# Designing a minibinder against a core-binding domain

A surface that mixes charged side chains with aromatic rings poses a chemical problem: a binder must cover the greasy patches while finding partners for the polar groups it strips of water. The target here, a core-binding (CB) domain-containing protein from Bacillota, offers such a surface to a helical minibinder of 79 residues.

Target sequence: MQSKPLTKLLEELEQELMRLGYTEGSLKFYRRRWKMLLDFAKSRGENYFSEQLGIDFVEKHFNILEKDFDKTLSQKDTQELRVIRMVGDFQLHHSVLRRYYKCLYPL

Starting binder: MNPEKIAQDGFEIGREMVKNLSKEQKRIALQLFADEFLQVQAEKAFDKYSVNGDDEKAFEILDEIQNLLLSKFEEYLNQ

Predicted complex (target, then binder):
């Protein structure tokens, strides 16, 4: 069975984040990064998400592979990695983790 | 967002959650807690500071919270 096109995958992922109650600011943050990923995929003639596409995107846009992983990552690096990891996890499992921490910390 | 107050609140929650664990278990659990806590704060920071498409302020605040929180946990673990 062929995978879903990246555009459809991201549309479904956004709907799931909305269902889970993610804030508008978070959705805008993810949409901006997903647009970059879509543009990157288009520049390579690719219509589907793959692990290799994600690795290449992270390397080109965030240069994370050259960083010292003995140190705590910045929040920018952490969130940029999360953007890509979330897409891959959703493709494989149709789920987004860690929803419950919002219920425990109602700040 | 007040980074010092947020970090102190997170520290108090984390310390309470792990109070009955061994030192090695505390270290592991507090790292996991900090990751979850910072995701909650990231969502709030994006909502407050990234509305205009500028993520820099949000990341600056989040890094400050992270540094403060991790420093408080390290001090706690070294008692």
């Amino acid at each position: 069975m062929q995978s879903k096109p990246l555009t459809k995958l991201l549309e479904e992922l956004e709907q799931e984040l909305m269902r889970l109650g993610y804030t508008e600011g978070s959705l805008k943050f993810y949409r901006r990064r997903w647009k970059m990923l879509l543009d990157f995929a288009k520049s390579r003639g690719e219509n589907y998400f793959s692990e290799q596409l994600g690795i290449d995107f992270v390397e080109k846009h965030f240069n994370i592979l050259e960083k010292d992983f003995d140190k705590t990552l910045s929040q920018k690096d952490t969130q940029e990695l999360r953007v890509i990891r979330m897409v891959g996890d959703f493709q494989l499992h149709h789920s987004v983790l860690r929803r419950y921490y919002k219920c425990l910390y109602p700040l | 967002m007040n980074p010092e107050k947020i970090a102190q609140d997170g520290f108090e929650i984390g310390r309470e959650m792990v109070k009955n664990l061994s030192k090695e278990q505390k270290r592991i659990a507090l790292q996991l807690f900090a990751d979850e806590f910072l995701q909650v704060q990231a969502e709030k920071a994006f909502d407050k500071y990234s509305v205009n498409g500028d993520d820099e302020k949000a990341f600056e605040i989040l890094d400050e919270i992270q540094n403060l929180l991790l420093s408080k946990f390290e001090e706690y673990l070294n008692q």

All structures and effects described here come from computation, not from experimental measurement. Each variant is made from the incumbent, the best design so far, and compared with it.

## Variant 1

Q: What does Glu43Arg, in the binder's second helix, do?

A: Predicted binding is far weaker. Glu43 lies against target Tyr22 and forms a salt bridge with Lys102, whereas the arginine variant cannot be placed reliably on the target. Reversing the charge probably turns attraction into repulsion.

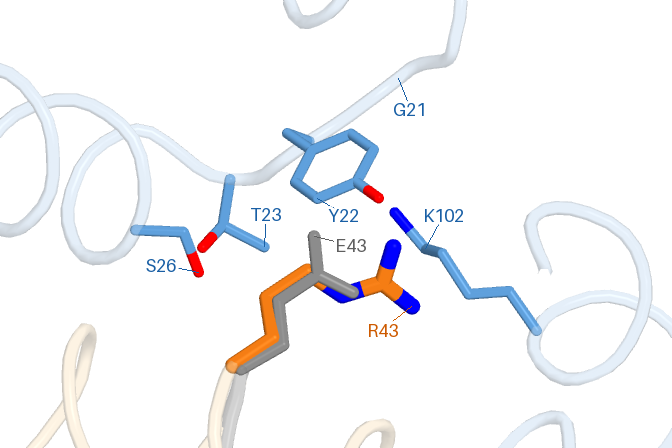
Glu43Arg is overlaid on the incumbent's pose near target Tyr22 and Lys102, with the old side chain gray, the new one orange and target residues blue. In every panel, a dashed line is a polar contact in that particular model; the discussion ignores those that don't recur across predictions.

## Variant 2

Q: How does Met17Ile/Glu43Lys, in the first and second helices, fare?

A: It is predicted to bind far worse, with no dependable binding mode. Met17 has no steady target contact in the incumbent, while Glu43 pairs with Lys102. A positive charge at 43 is again the natural suspect, although a contribution from Ile17 cannot be excluded.

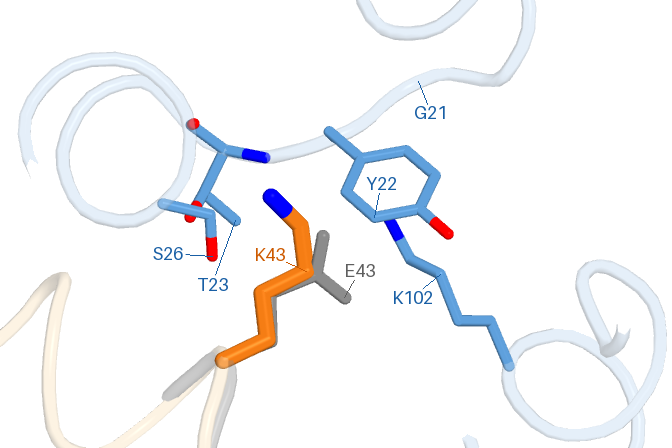
Glu43Lys is overlaid on the incumbent's pose near target Tyr22 and Lys102.

## Variant 3

Q: What follows from Gly53Asn/Phe59Lys, in a loop and the third helix?

A: Predicted affinity is much lower, and the complex's arrangement becomes uncertain. Gly53 only grazes target Arg32, but Phe59 nestles among Phe29, Gln75, Lys76 and Gln79. Lysine removes that ring and brings a positive charge near Lys76, a plausible cost, though the loop mutation may matter too.

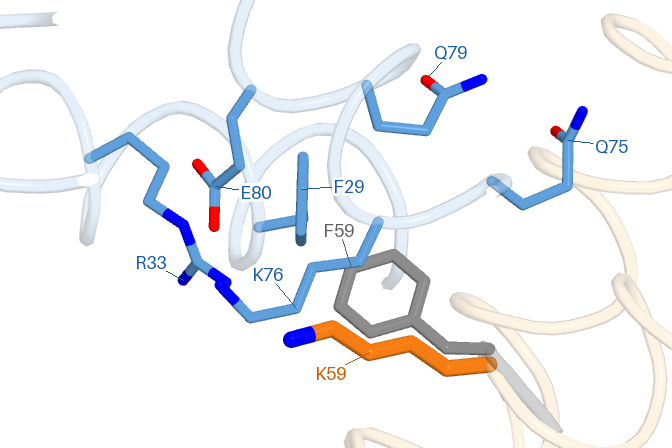
Phe59Lys is overlaid on the incumbent's pose near target Phe29, Gln75, Lys76 and Gln79.

## Variant 4

Q: What is the effect of Asp55Thr, in the third helix?

A: The variant is expected to be a far weaker binder. Asp55 touches target Phe29 and forms salt bridges with Arg32 and Arg33; with threonine, no convincing complex emerges. A neutral side chain presumably cannot satisfy these arginines.

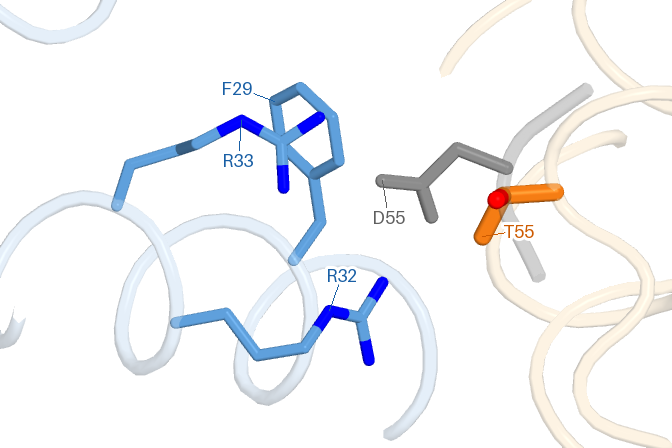
Asp55Thr is overlaid on the incumbent's pose near target Phe29, Arg32 and Arg33.

## Variant 5

Q: How does Gln31Glu, in the second helix, compare?

A: Predicted binding is much weaker, and the binder's placement becomes unreliable. Gln31 has no steady contact with the target, so the contacts do not explain this result.

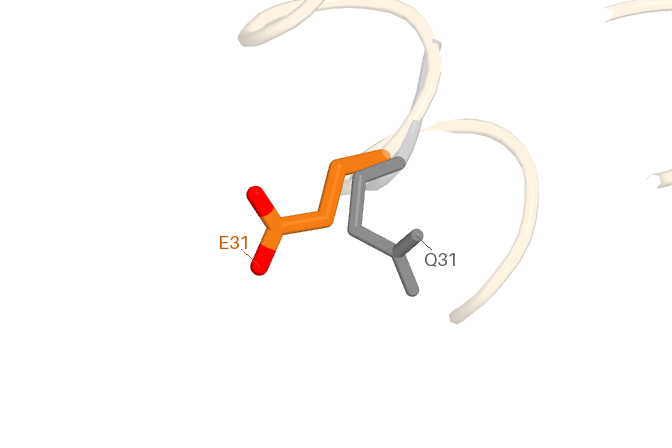
Gln31Glu is overlaid on the incumbent's pose, with no target residue close enough to draw.

## Variant 6

Q: What does Phe46Asn, in the second helix, do?

A: The modelled interaction gets stronger, making this the new incumbent. Phe46 rests on target Phe29 and Gln79. Asn46 keeps Phe29, reaches Gly25 and Ser26, and hydrogen-bonds to Ser26, suggesting that this spot suits an amide better than a ring.

Elsewhere, binder Leu38 meets Gln75 as Phe59 leaves it, Gln39 switches its hydrogen bond from Gln79 to Arg82, and the Ser50 backbone bonds to Arg32.

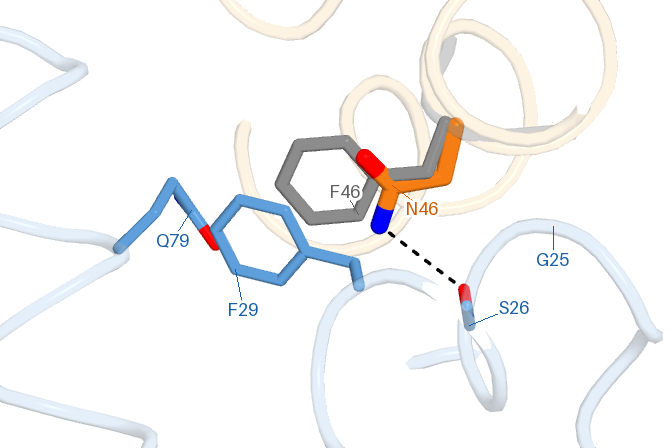
Phe46Asn is shown with target Gly25, Ser26, Phe29 and Gln79.

## Variant 7

Q: How does Leu32Pro/Phe37Leu, both in the second helix, fare?

A: Predicted affinity is higher, and both mutations are carried forward. Neither original residue touches the target steadily. Now Pro32 brushes target Tyr101, while Leu37 settles against Leu104 and Leu107. Binder Asp9 also reaches Leu107, Phe33 meets Leu104, and Gln39 regains Gln79, although a few contacts lapse, including that of Val40 with Tyr101.

Better hydrophobic packing near the target's C-terminus may explain the gain, but neither mutation is tested alone.

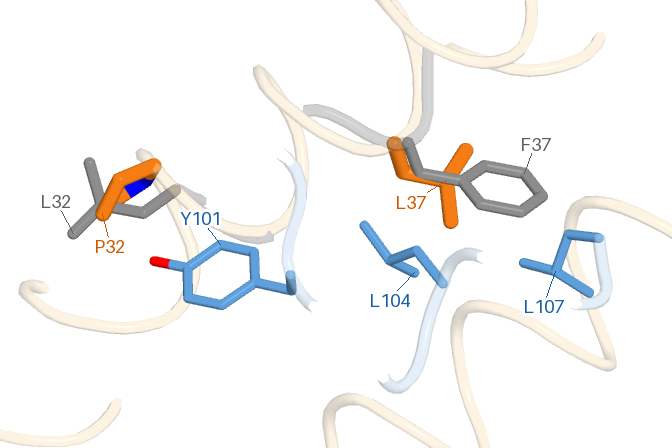
Leu32Pro/Phe37Leu is shown with target Tyr101, Leu104 and Leu107.

## Variant 8

Q: What follows from Val51Asp, at the end of the second helix?

A: The variant is predicted to bind worse. Val51 covers target Glu24 and Gly25, and its backbone hydrogen-bonds to Lys28. Asp51 trades these contacts for packing and a salt bridge with Lys28, while binder Asp47 loses its hydrogen bond to Thr23. The new ion pair apparently does not repay those losses.

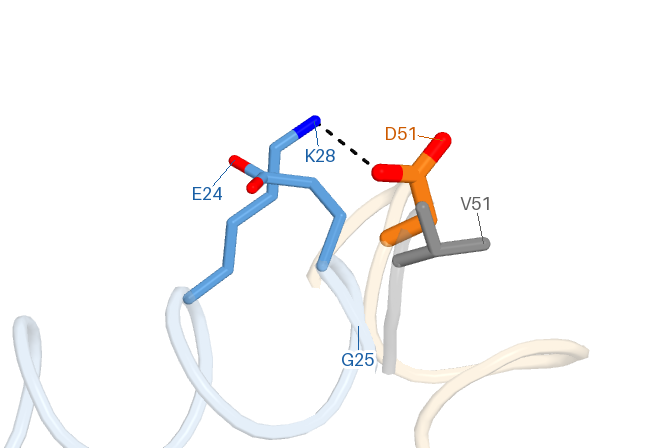
Val51Asp is shown with target Glu24, Gly25 and Lys28.

## Variant 9

Q: What is the effect of Glu56Asp, in the third helix?

A: Predicted binding is essentially unchanged, and the incumbent stays. Glu56 only skims target Lys76, and the shorter aspartate makes no steady contact. That marginal touch seems to contribute little.

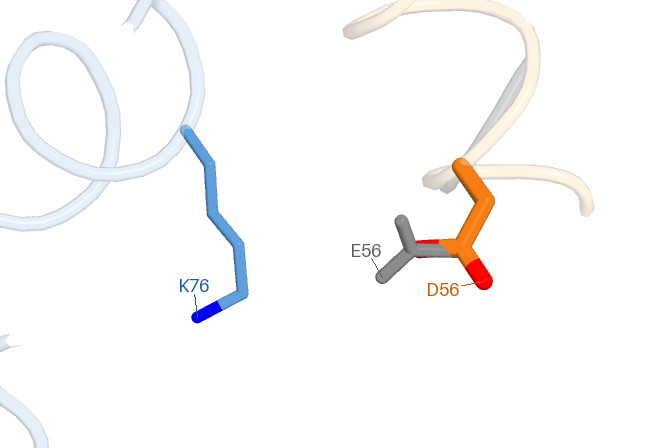
Glu56Asp is shown with target Lys76.

## Variant 10

Q: How does Glu36Leu, in the second helix, compare?

A: The modelled interaction gets far weaker. Glu36 lies against target Tyr101, but the leucine variant finds no trustworthy position on the target. The site may need a polar tip on this side chain, though the packing contact alone does not establish that.

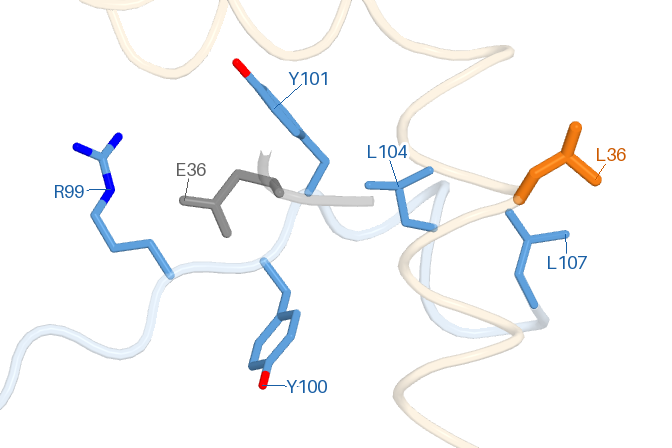
Glu36Leu is overlaid on the incumbent's pose near target Arg99, Tyr100 and Tyr101.

## Variant 11

Q: What does Asn46Gln, in the second helix, do?

A: This variant is expected to be a stronger binder and becomes the incumbent. Like asparagine, Gln46 hydrogen-bonds to target Ser26 and lies against Ser26 and Phe29, though it no longer touches Gly25. No new contact explains the gain. Glutamine's longer reach may position the amide better, and it is generally more comfortable in a helix.

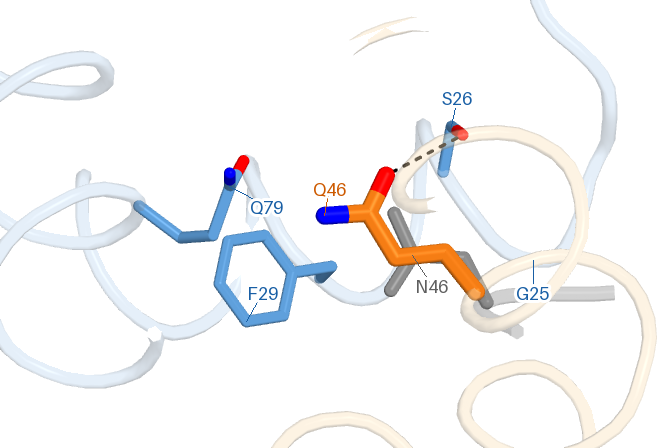
Asn46Gln is shown with target Gly25, Ser26, Phe29 and Gln79.

## Variant 12

Q: How does Lys44Met/Val51Leu, both in the second helix, fare?

A: Predicted affinity is lower. Lys44 hydrogen-bonds to the backbone of target Leu107, whereas Met44 has no steady contact. Leu51 preserves valine's contacts and adds packing on Lys28, and binder Asp47 gains a bond to the Gly25 backbone.

However, binder Asp9 leaves Leu107, and Met17 and Glu36 leave Tyr101. Losing lysine's hold may loosen this end of the interface, but the mutations' effects cannot be separated.

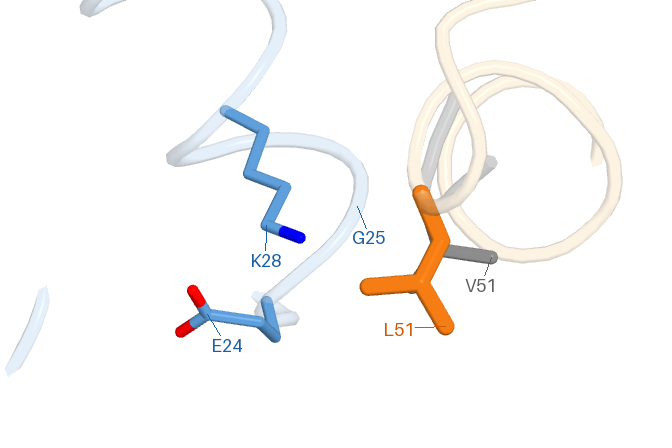
Val51Leu is shown with target Glu24, Gly25 and Lys28.

## Variant 13

Q: What follows from Ser50Glu/Asp55Glu, in the second and third helices?

A: Predicted binding is far weaker. Glu50 replaces serine's backbone bond to target Arg32 with a salt bridge, touches Gly25, Lys28 and Phe29, and bonds to Lys28 through its backbone. Glu55 still pairs with Arg32 and Arg33, but loses Phe29 and approaches the like-charged Glu80. Binder Glu43 also loses a salt bridge, by now made with Arg98.

Repulsion and crowding by the longer side chains could be responsible, with neither mutation singled out.

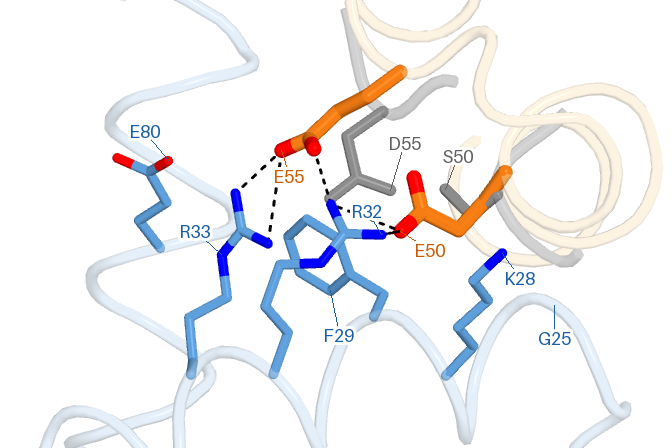
Ser50Glu/Asp55Glu is shown with target Lys28, Phe29, Arg32, Arg33 and Glu80.

## Variant 14

Q: What is the effect of Leu62Phe, in the third helix?

A: The variant is predicted to bind much worse. Leu62 sits against target Gln75, and with phenylalanine no credible binding mode is found. The rigid ring may be too bulky for this space.

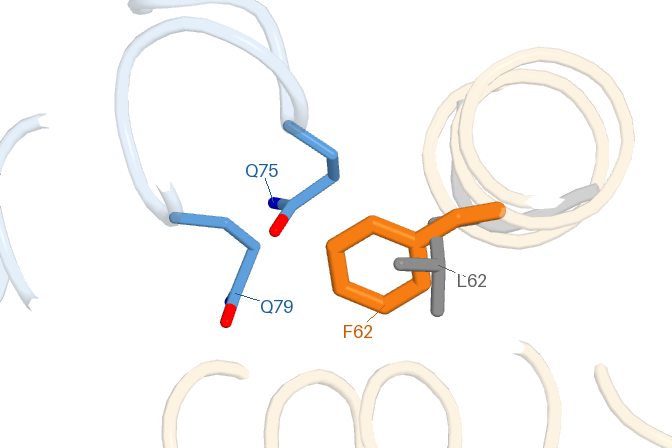
Leu62Phe is shown near target Gln75 and Gln79, overlaid on the incumbent's pose.

## Variant 15

Q: How does Glu36Met/Ser50Thr, both in the second helix, compare?

A: Predicted affinity is far lower. In this incumbent, Glu36 contacts target Tyr100 and Tyr101 and hydrogen-bonds to the Tyr101 backbone. Met36 touches Tyr101 and Leu104 without that bond. Thr50 meets Phe29 but lacks serine's backbone bond to Arg32. Binder Asp9, Met17 and Phe33 also lose their contacts with Leu107, Tyr101 and Leu104, respectively.

Together with Glu36Leu, this suggests that position 36 needs a polar group, although Thr50 may share the blame.

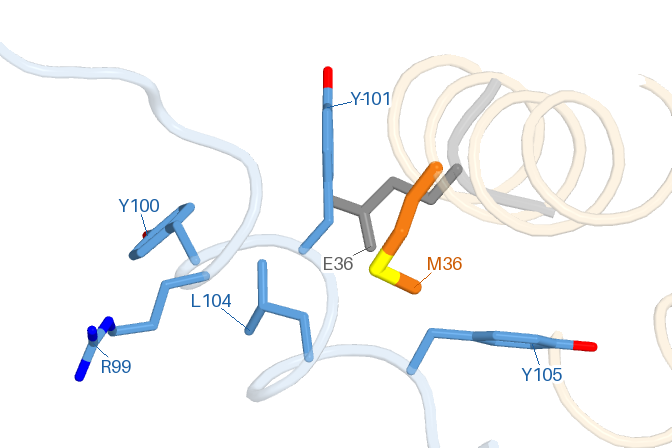
Glu36Met is shown with target Tyr100, Tyr101 and Leu104.

## Variant 16

Q: What does Phe59Trp, in the third helix, do?

A: The modelled interaction gets much weaker. Phe59 fits among target Phe29, Lys76, Gln79 and Glu80; tryptophan loses Gln79 and keeps the rest. Farther away, binder Asp9 and Ile13 leave Leu107, and Met17 leaves Tyr101. The larger ring may shift the whole binder.

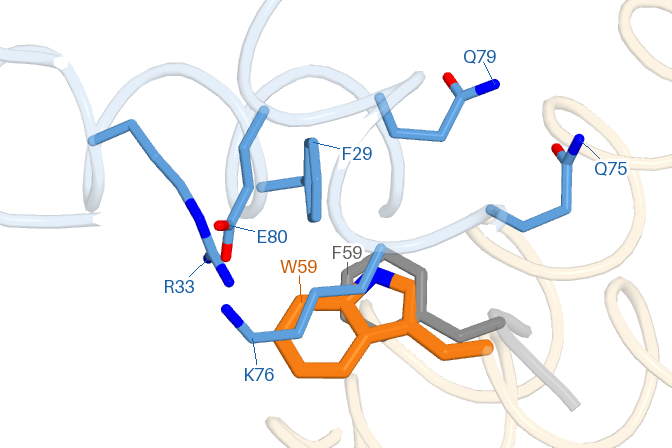
Phe59Trp is shown with target Phe29, Lys76, Gln79 and Glu80.

## What this target wants

The best design is variant 11, which differs from the start by Leu32Pro/Phe37Leu/Phe46Gln. It is predicted to bind far better than the starting design, and its interface is modelled with confidence.

Final binder: MNPEKIAQDGFEIGREMVKNLSKEQKRIALQPFADELLQVQAEKAQDKYSVNGDDEKAFEILDEIQNLLLSKFEEYLNQ

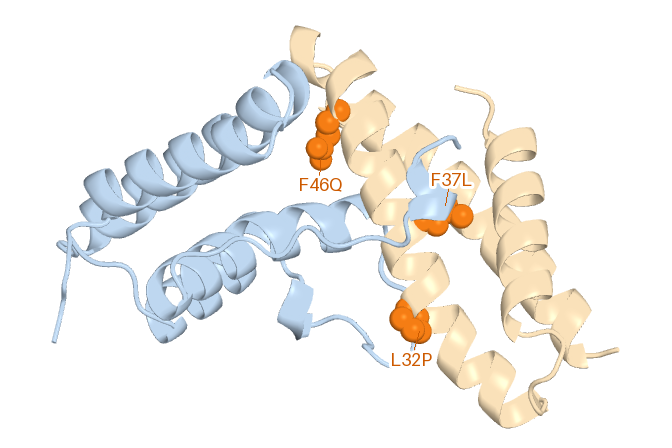
The final complex shows the target in pale blue, the binder in pale orange and the side chains that differ from the start as orange spheres.

The predictions favor acidic binder residues facing the target's basic groups: Glu43 for Arg98 (Lys102 in the starting model), and Asp55 for Arg32 and Arg33. They also favor polar groups at 46, where glutamine does best against Ser26, and at 36, where glutamate bonds to the Tyr101 backbone.

The favored hydrophobic residues are closely sized: Phe59 against Phe29 and its neighbors, Leu62 against Gln75, and Val51 over Glu24 and Gly25. Leu37, introduced together with Pro32, joins Ile13, Phe33 and Val40 in covering the target's C-terminal patch, where Lys44 holds the Leu107 backbone. Binder Gln39, Asp47, Asp63 and Gln66 add hydrogen bonds but are not tested.

The predictions argue against positive charge at 43, threonine at 55, nonpolar replacements at 36, aspartate at 51, bulkier rings at 59 or 62 and, for unexplained reasons, glutamate at 31. They favor a new salt bridge or extra bulk only if it can be added without disturbing the fit already there.